The target is a PilZ domain-containing protein from Thiotrichaceae, possibly a single domain of it.

Target sequence: MENEYPPRPPRKELLFYLNILDEKTHEPLGHLVNLSNEGMMIIITDKLSAFQKGQVKNVSLQLPDFDEFTKKFINLQVEIRWMKPDINPTLYRIGCYFVEINSDDLPIIKQVQDVLGF

Starting minibinder: MFVKVVIDDEGVTVDVRPLGGPNQEAAAEDVRAALERAVREEGKDTLEELDEVLKDALRAHSRKRRAEAAAQ

Here is the predicted structure of the unmutated complex.
């Protein structure tokens, strides 16, 4: 008589979003919510203190893992323009403008908008 | 767009939400439909399979939008 209770199969999850990373440290900052030619909105779950209105940050935007994208990331300089809570109170939305965009990156930003429906 | 797929002993649960803009609503709808069909009709139940379905659905939606823009 065996006292064997097989472990419950692990719960597996797939989550899709594009990461926003600190360019220097590669630390995840948040994920992309909206994208335009002039800026982006990101969502974060904590560390609101890492963001300050008026702050300029160098970030990396993850690109979709599709054949159309030969790079995995593009580097952007953004200014934090506003921060507000999401309807989910554990989340915050951060609105940023691009300080400047490399001319080679603008077509890539447009491509991301097209693929993801922005 | 946010996509969450949970695989456990109860089955496969799909949650797809647009996070910004009306164009993403259409993309999310296409992604949701593709994932739900893959689970319900094709019996796909691994992360690897469903990740590929997600990527294919985004590519298909992008092709559809490009075709619509060219027709205008």

All structures and changes in binding described here were computed, and none was measured.

## Trial 1: L58M

With L58M, in the binder's second helix, the design was predicted to bind more tightly than the start. The starting design could not be placed reliably on the target, whereas the variant settled with M58 against target Y17. Methionine's longer, flexible side chain may have fitted the aromatic ring better than branched leucine did. The variant became the running best.

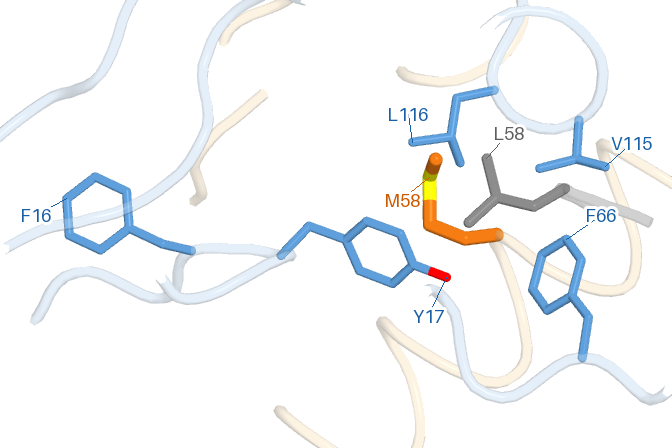
Binder L58M beside target F16, Y17, F66, V115 and L116, with the old side chain gray, the new one orange and target residues blue. The close-ups each come from a single predicted structure, whose polar contacts are dashed; the text counts only contacts that most of the models share.

## Trial 2: R65K

Computed binding went down with R65K, also in the second helix. Binder R65 had hydrogen-bonded to the backbone of target D114 and V115, but lysine found no lasting partner. Backbone bonds to target R11, L116 and G117 disappeared too. As the charge was unchanged, arginine's reach and broad hydrogen-bonding group were probably what mattered. The edit was dropped.

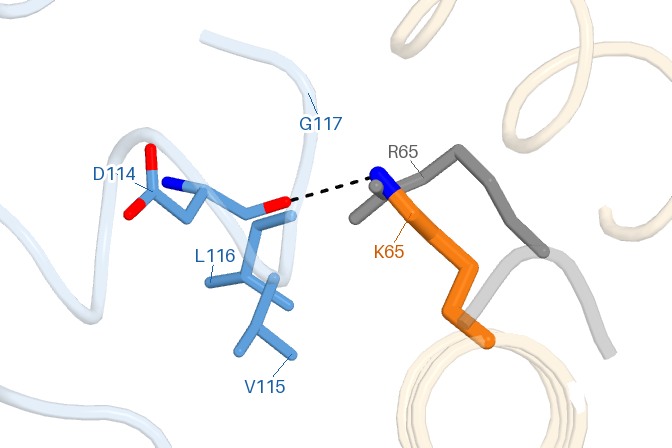
Binder R65K with target D114, V115, L116 and G117.

## Trial 3: V3I, D8S, Q24V, L54K

The combination of V3I, D8S, Q24V and L54K underperformed the running best by a wide margin in silico, and its placement became uncertain. Binder V3 had paired with target L15, D8 had rested on target P10, and Q24 had bonded to the target's L116 backbone while touching F118. Valine cannot make a side-chain hydrogen bond, and L54K put a charge near target L15, F16 and Y17. Either could have hurt, but neither was tested alone, and the set was discarded.

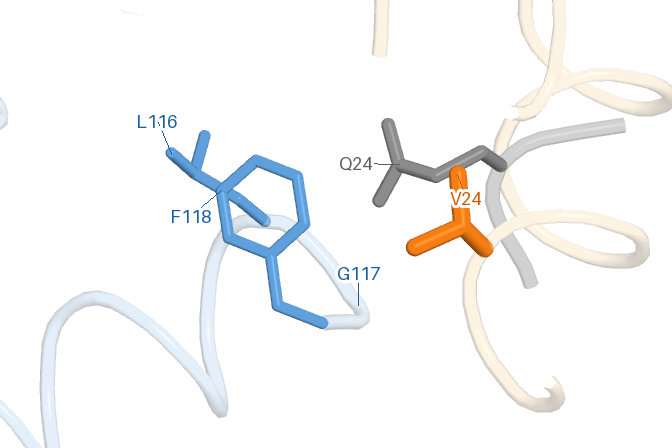
Binder Q24V with target L116, G117 and F118.

## Trial 4: V3I, R17Q, L50I, R66E

V3I, R17Q, L50I and R66E together were predicted to bind much more weakly, and none was kept. No dependable pose remained. Binder R17, in the second strand, had formed a salt bridge with target D86, while binder R66 had formed one with target E68. Glutamine removed the first charge and glutamate reversed the second, plausibly causing repulsion. The subtler V3I and L50I, both near target L15, could not be judged separately.

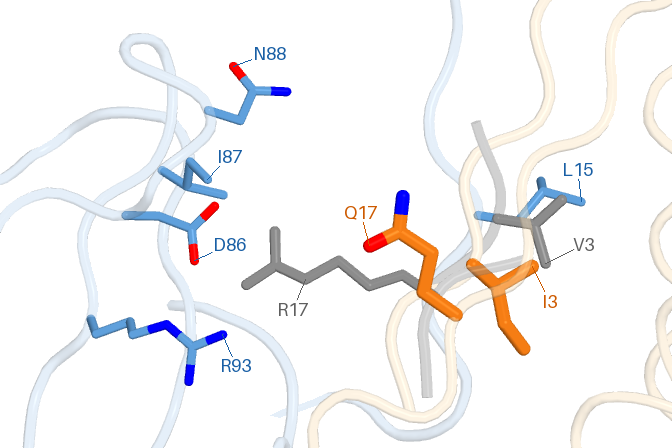
Binder V3I and R17Q with target L15, D86, I87, N88 and R93, the variant overlaid on the earlier design's pose.

## Trial 5: N23L

N23L, in the binder's first helix, left computed binding about the same. Leucine still lay against target G117 but lacked asparagine's hydrogen bond to its backbone. Binder R17's salt bridge with target D86 and binder Q24's bond to target L116 also went, suggesting that these polar contacts were individually dispensable. The running best kept N23.

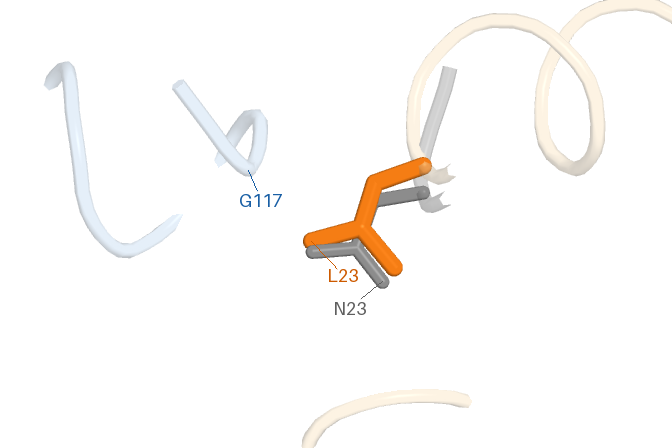
Binder N23L with target G117.

## Trial 6: F2L, R32Q, L47Y, S62F

A variant carrying F2L, R32Q, L47Y and S62F underperformed in silico and was set aside. In the binder's first strand, F2 had touched target L14, F16 and I43, whereas the smaller leucine reached only F16. Binder F62 lay along target V115, L116 and G117, but the backbone bonds made by binder S62 and R65 were lost. Binder Y47 kept leucine's contacts with target E13 and L15, and position 32 stayed out of the interface. Reduced packing at position 2 was one plausible cost.

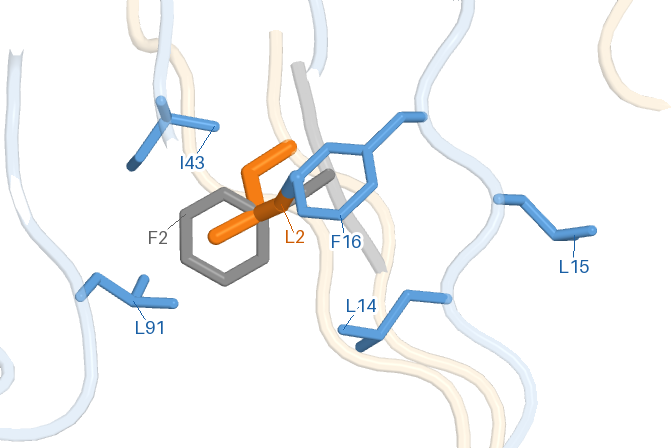
Binder F2L with target L14, L15, F16, I43 and L91.

## Trial 7: M1F, R17M, L47M, R66F

Computed binding fell with M1F, R17M, L47M and R66F. Binder M17 and F66 gave up the arginines' salt bridges to target D86 and E68 and offered nothing in return, and F1 held no consistent contact either. Binder M47 touched target E13 and L15 as leucine had. A new contact between binder K55 and target Y17 apparently did not offset these losses and those of backbone bonds to target L116 and G117. The running best was unchanged.

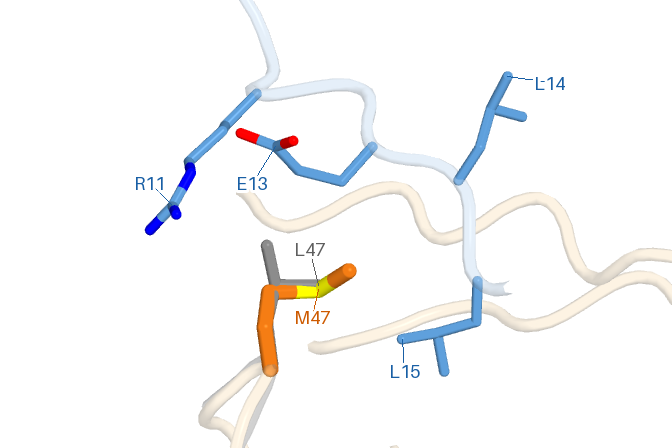
Binder L47M with target R11, E13, L14 and L15.

## Trial 8: L19E, S62F

The pair L19E and S62F outperformed the running best in silico and replaced it. In the loop after the binder's second strand, E19 kept leucine's contact with target V33, added F118 and formed a salt bridge with target R93. Glutamate suits such a spot because its carbon chain can pack while its tip meets the charge. Binder F62 traded serine's hydrogen bond for broader contact across target F66, E68, D114 and V115.

The binder's first strand also shifted along the target, with M1 now bonding to the target's V33 backbone and I7 leaving target R11. Neither edit was isolated, so the gain belonged to the pair.

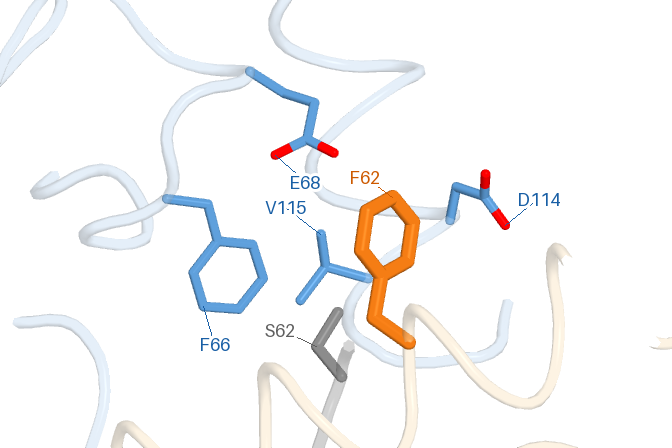
Binder S62F with target F66, E68, D114 and V115.

## Trial 9: M1W, I7E, Q24F, F62M

After M1W, I7E, Q24F and F62M, computed binding dropped sharply and the complex was no longer well defined. Binder M1 and I7 had made backbone bonds with target V33 and E13, and glutamate at position 7 may have been repelled by E13. Q24F removed the amide that bonded to target L116, and F62M removed the ring lying against target F66 and V115. The individual costs could not be separated, and all were rejected.

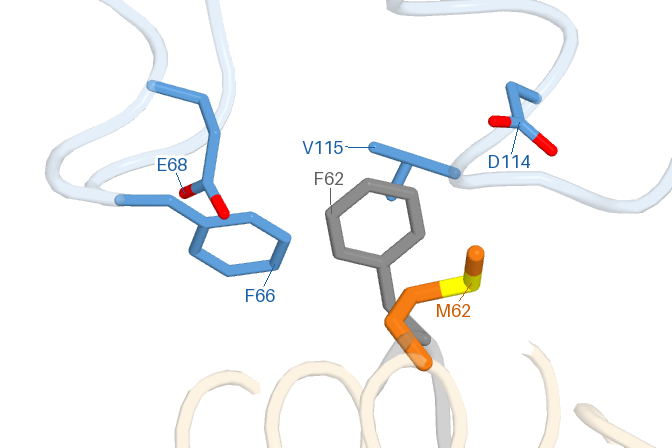
Binder F62M with target F66, E68, D114 and V115, the variant overlaid on the earlier design's pose.

## Trial 10: F2W, M58W

The variant with F2W and M58W was predicted to bind far more weakly and was dropped. Binder position 2 moved from target V33, I43 and L91 to L14, F16 and L91, and the first strand changed its backbone partners. Binder W58 touched target L116 instead of Y17, giving up the contact seen in trial 1. Tryptophan may have been too bulky at either site.

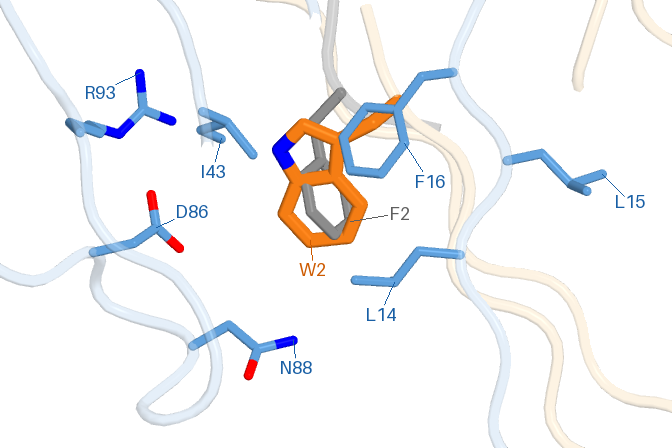
Binder F2W with target L14, L15, F16, I43, D86, N88 and R93, the old binder overlaid on the new pose.

## Trial 11: F2L, D9F, E19L, D51E

F2L, D9F, E19L and D51E underperformed heavily in silico, so none was carried forward. The binder shifted on the target, and L2 again reached only target F16. Binder L19 retained target V33 but lost F118 and the R93 salt bridge. Binder F9 found target P7, while E51 only grazed target L15. The losses at positions 2 and 19 seemed the likeliest causes.

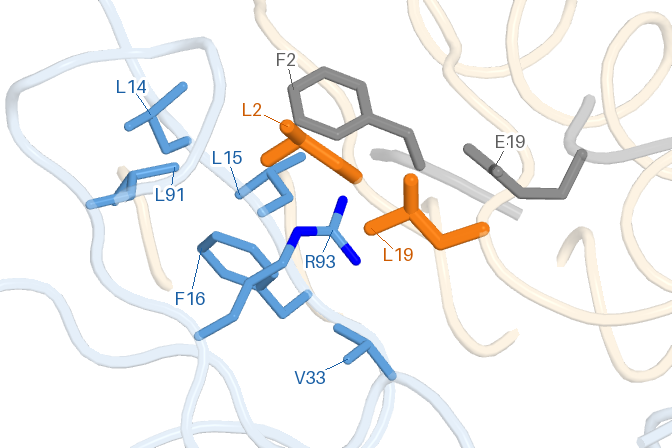
Binder E19L and F2L with target L14, L15, F16, V33, L91 and R93, the old binder overlaid on the new pose.

## Trial 12: V3N, E19P

Computed binding went down steeply with V3N and E19P, leaving no trustworthy pose. Binder V3 had rested against target Y17, and asparagine is both more polar and less suited to a strand. Proline at binder position 19 could not pair with target R93 and may have distorted the loop. The running best stood.

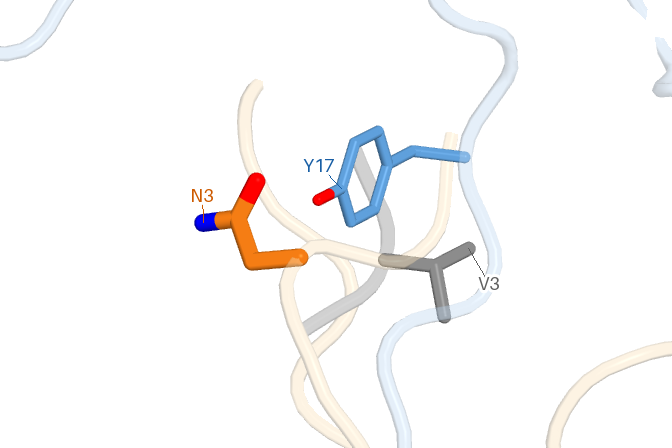
Binder V3N with target Y17.

## Trial 13: R17T, R59M

With R17T and R59M, the design was predicted to bind much more weakly, and both were discarded. Binder T17 lost the salt bridge to target D86. Binder M59 still touched target F66 but lacked arginine's bond to the target's D65 backbone, and binder F2 left target V33, I43 and L91 for F16. Since the D86 bridge had vanished harmlessly in trial 5, its loss alone seemed an insufficient explanation.

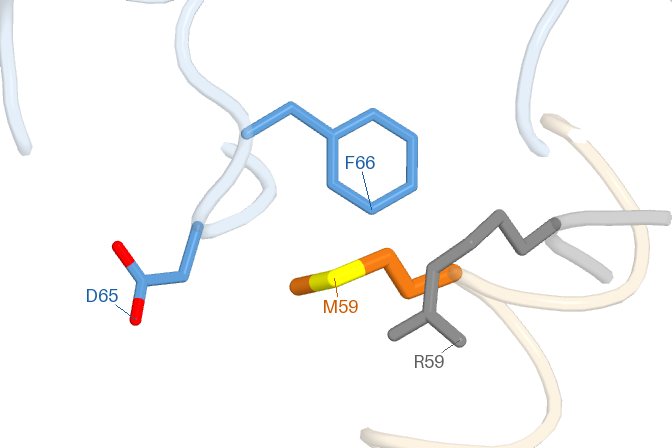
Binder R59M with target D65 and F66.

## Trial 14: K4R, D8N, E19R, R59S

K4R, D8N, E19R and R59S lowered computed binding greatly and were not kept. The binder could no longer be positioned with confidence. E19R put a positive charge where glutamate had paired with target R93, and serine at binder position 59 was probably too short to reach target D65 and F66. The changes to binder K4, against target F16, and D8, near target R11 and K12, may also have contributed.

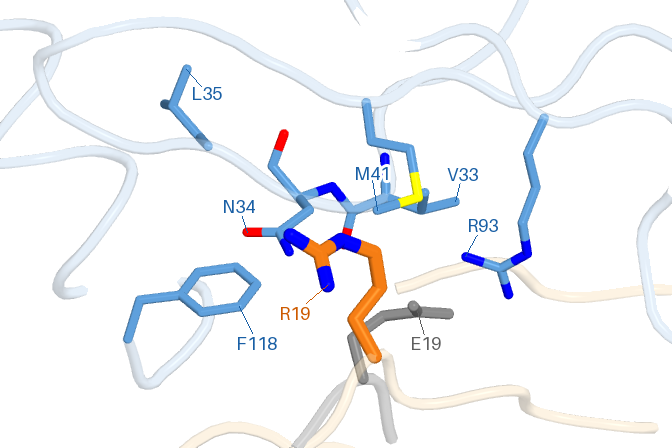
Binder E19R with target V33, N34, L35, M41, R93 and F118, the variant overlaid on the earlier design's pose.

## Trial 15: F2Y, T46Q, L47Y, R66H

The set F2Y, T46Q, L47Y and R66H strongly outperformed the running best in silico and took its place. Binder Y2 lay among target L14, F16, I43, D86 and L91 and hydrogen-bonded to D86, as suits a ring with a polar tip. Binder Y47 covered target E13 as well as L15, Q46 brushed target R11, and H66 gave up the salt bridge to target E68.

The first strand changed register, pairing binder V3 with target L15 and binder V5 with target E13. That pairing had also appeared in trial 10, so it was evidently not enough by itself.

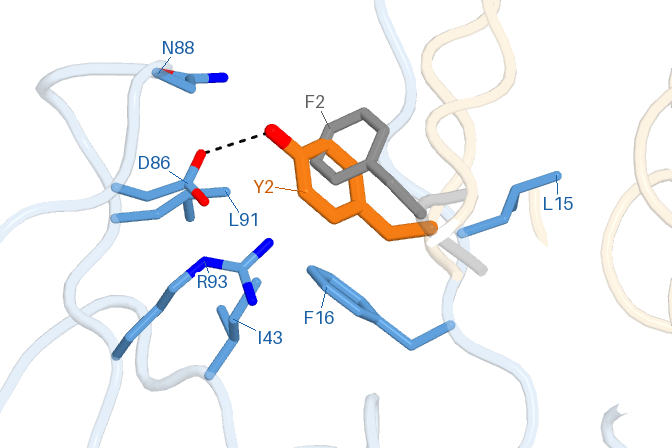
Binder F2Y with target L15, F16, I43, D86, N88, L91 and R93, the old binder overlaid on the new pose.

## Trial 16: Y2F, F62V

Y2F with F62V was predicted to bind more weakly, and the running best was retained. Without the hydroxyl, binder F2 lost target D86 and sat against target H31, V33, I43 and L91, while the strand slipped back to its previous register. Binder V62 kept target F66 and V115 but lost D114. This was consistent with tyrosine anchoring the strand, although the smaller side chain at position 62 could also explain the decline.

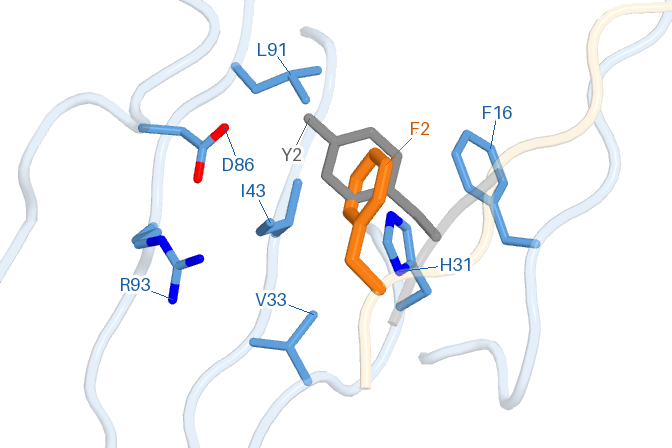
Binder Y2F with target F16, H31, V33, I43, D86, L91 and R93.

## The final design

The best design overall came from trial 15 and carried F2Y, L19E, T46Q, L47Y, L58M, S62F and R66H. It was predicted to bind far more tightly than the start, with a confidently modelled interface.

Final sequence: MYVKVVIDDEGVTVDVRPEGGPNQEAAAEDVRAALERAVREEGKDQYEELDEVLKDAMRAHFRKRHAEAAAQ

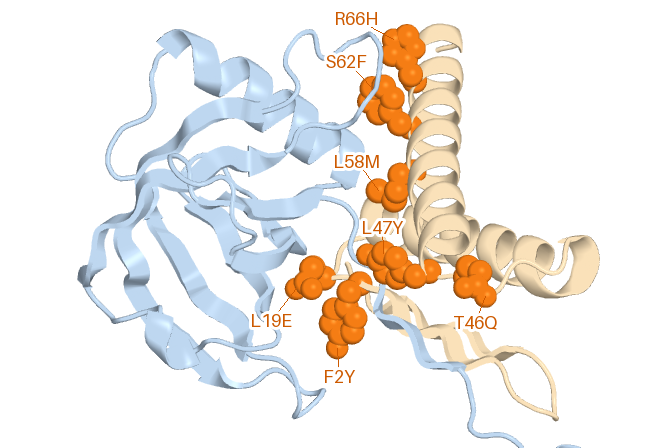
The whole final complex, with the target pale blue, the binder pale orange and side chains that differ from the start as orange spheres.

## What the target wants

The predictions favored a binder strand pairing its backbone with target R11, E13 and L15 through positions 7, 5 and 3. Beside it, they favored tyrosine at binder position 2, filling the hydrophobic patch around target F16, I43 and L91 while bonding to D86. At binder position 19 they favored glutamate, facing target R93.

Along the binder's second helix, the preferred side chains were methionine at 58 against target Y17, phenylalanine at 62 against target F66 and V115, and arginines at 59 and 65 reaching the backbone of target D65 and D114. Binder Y47, L50 and L54 covered target L15. Only the preferences at 58 and 65 rested on single edits, so the others remained less certain.

The predictions argued against lysine at binder position 65 and, from combined edits, against leucine or tryptophan at 2, tryptophan at 58, replacing E19 or R59, and swapping F62 for methionine or valine. Binder position 23 tolerated leucine, and the arginine at 66 was not needed in the best design.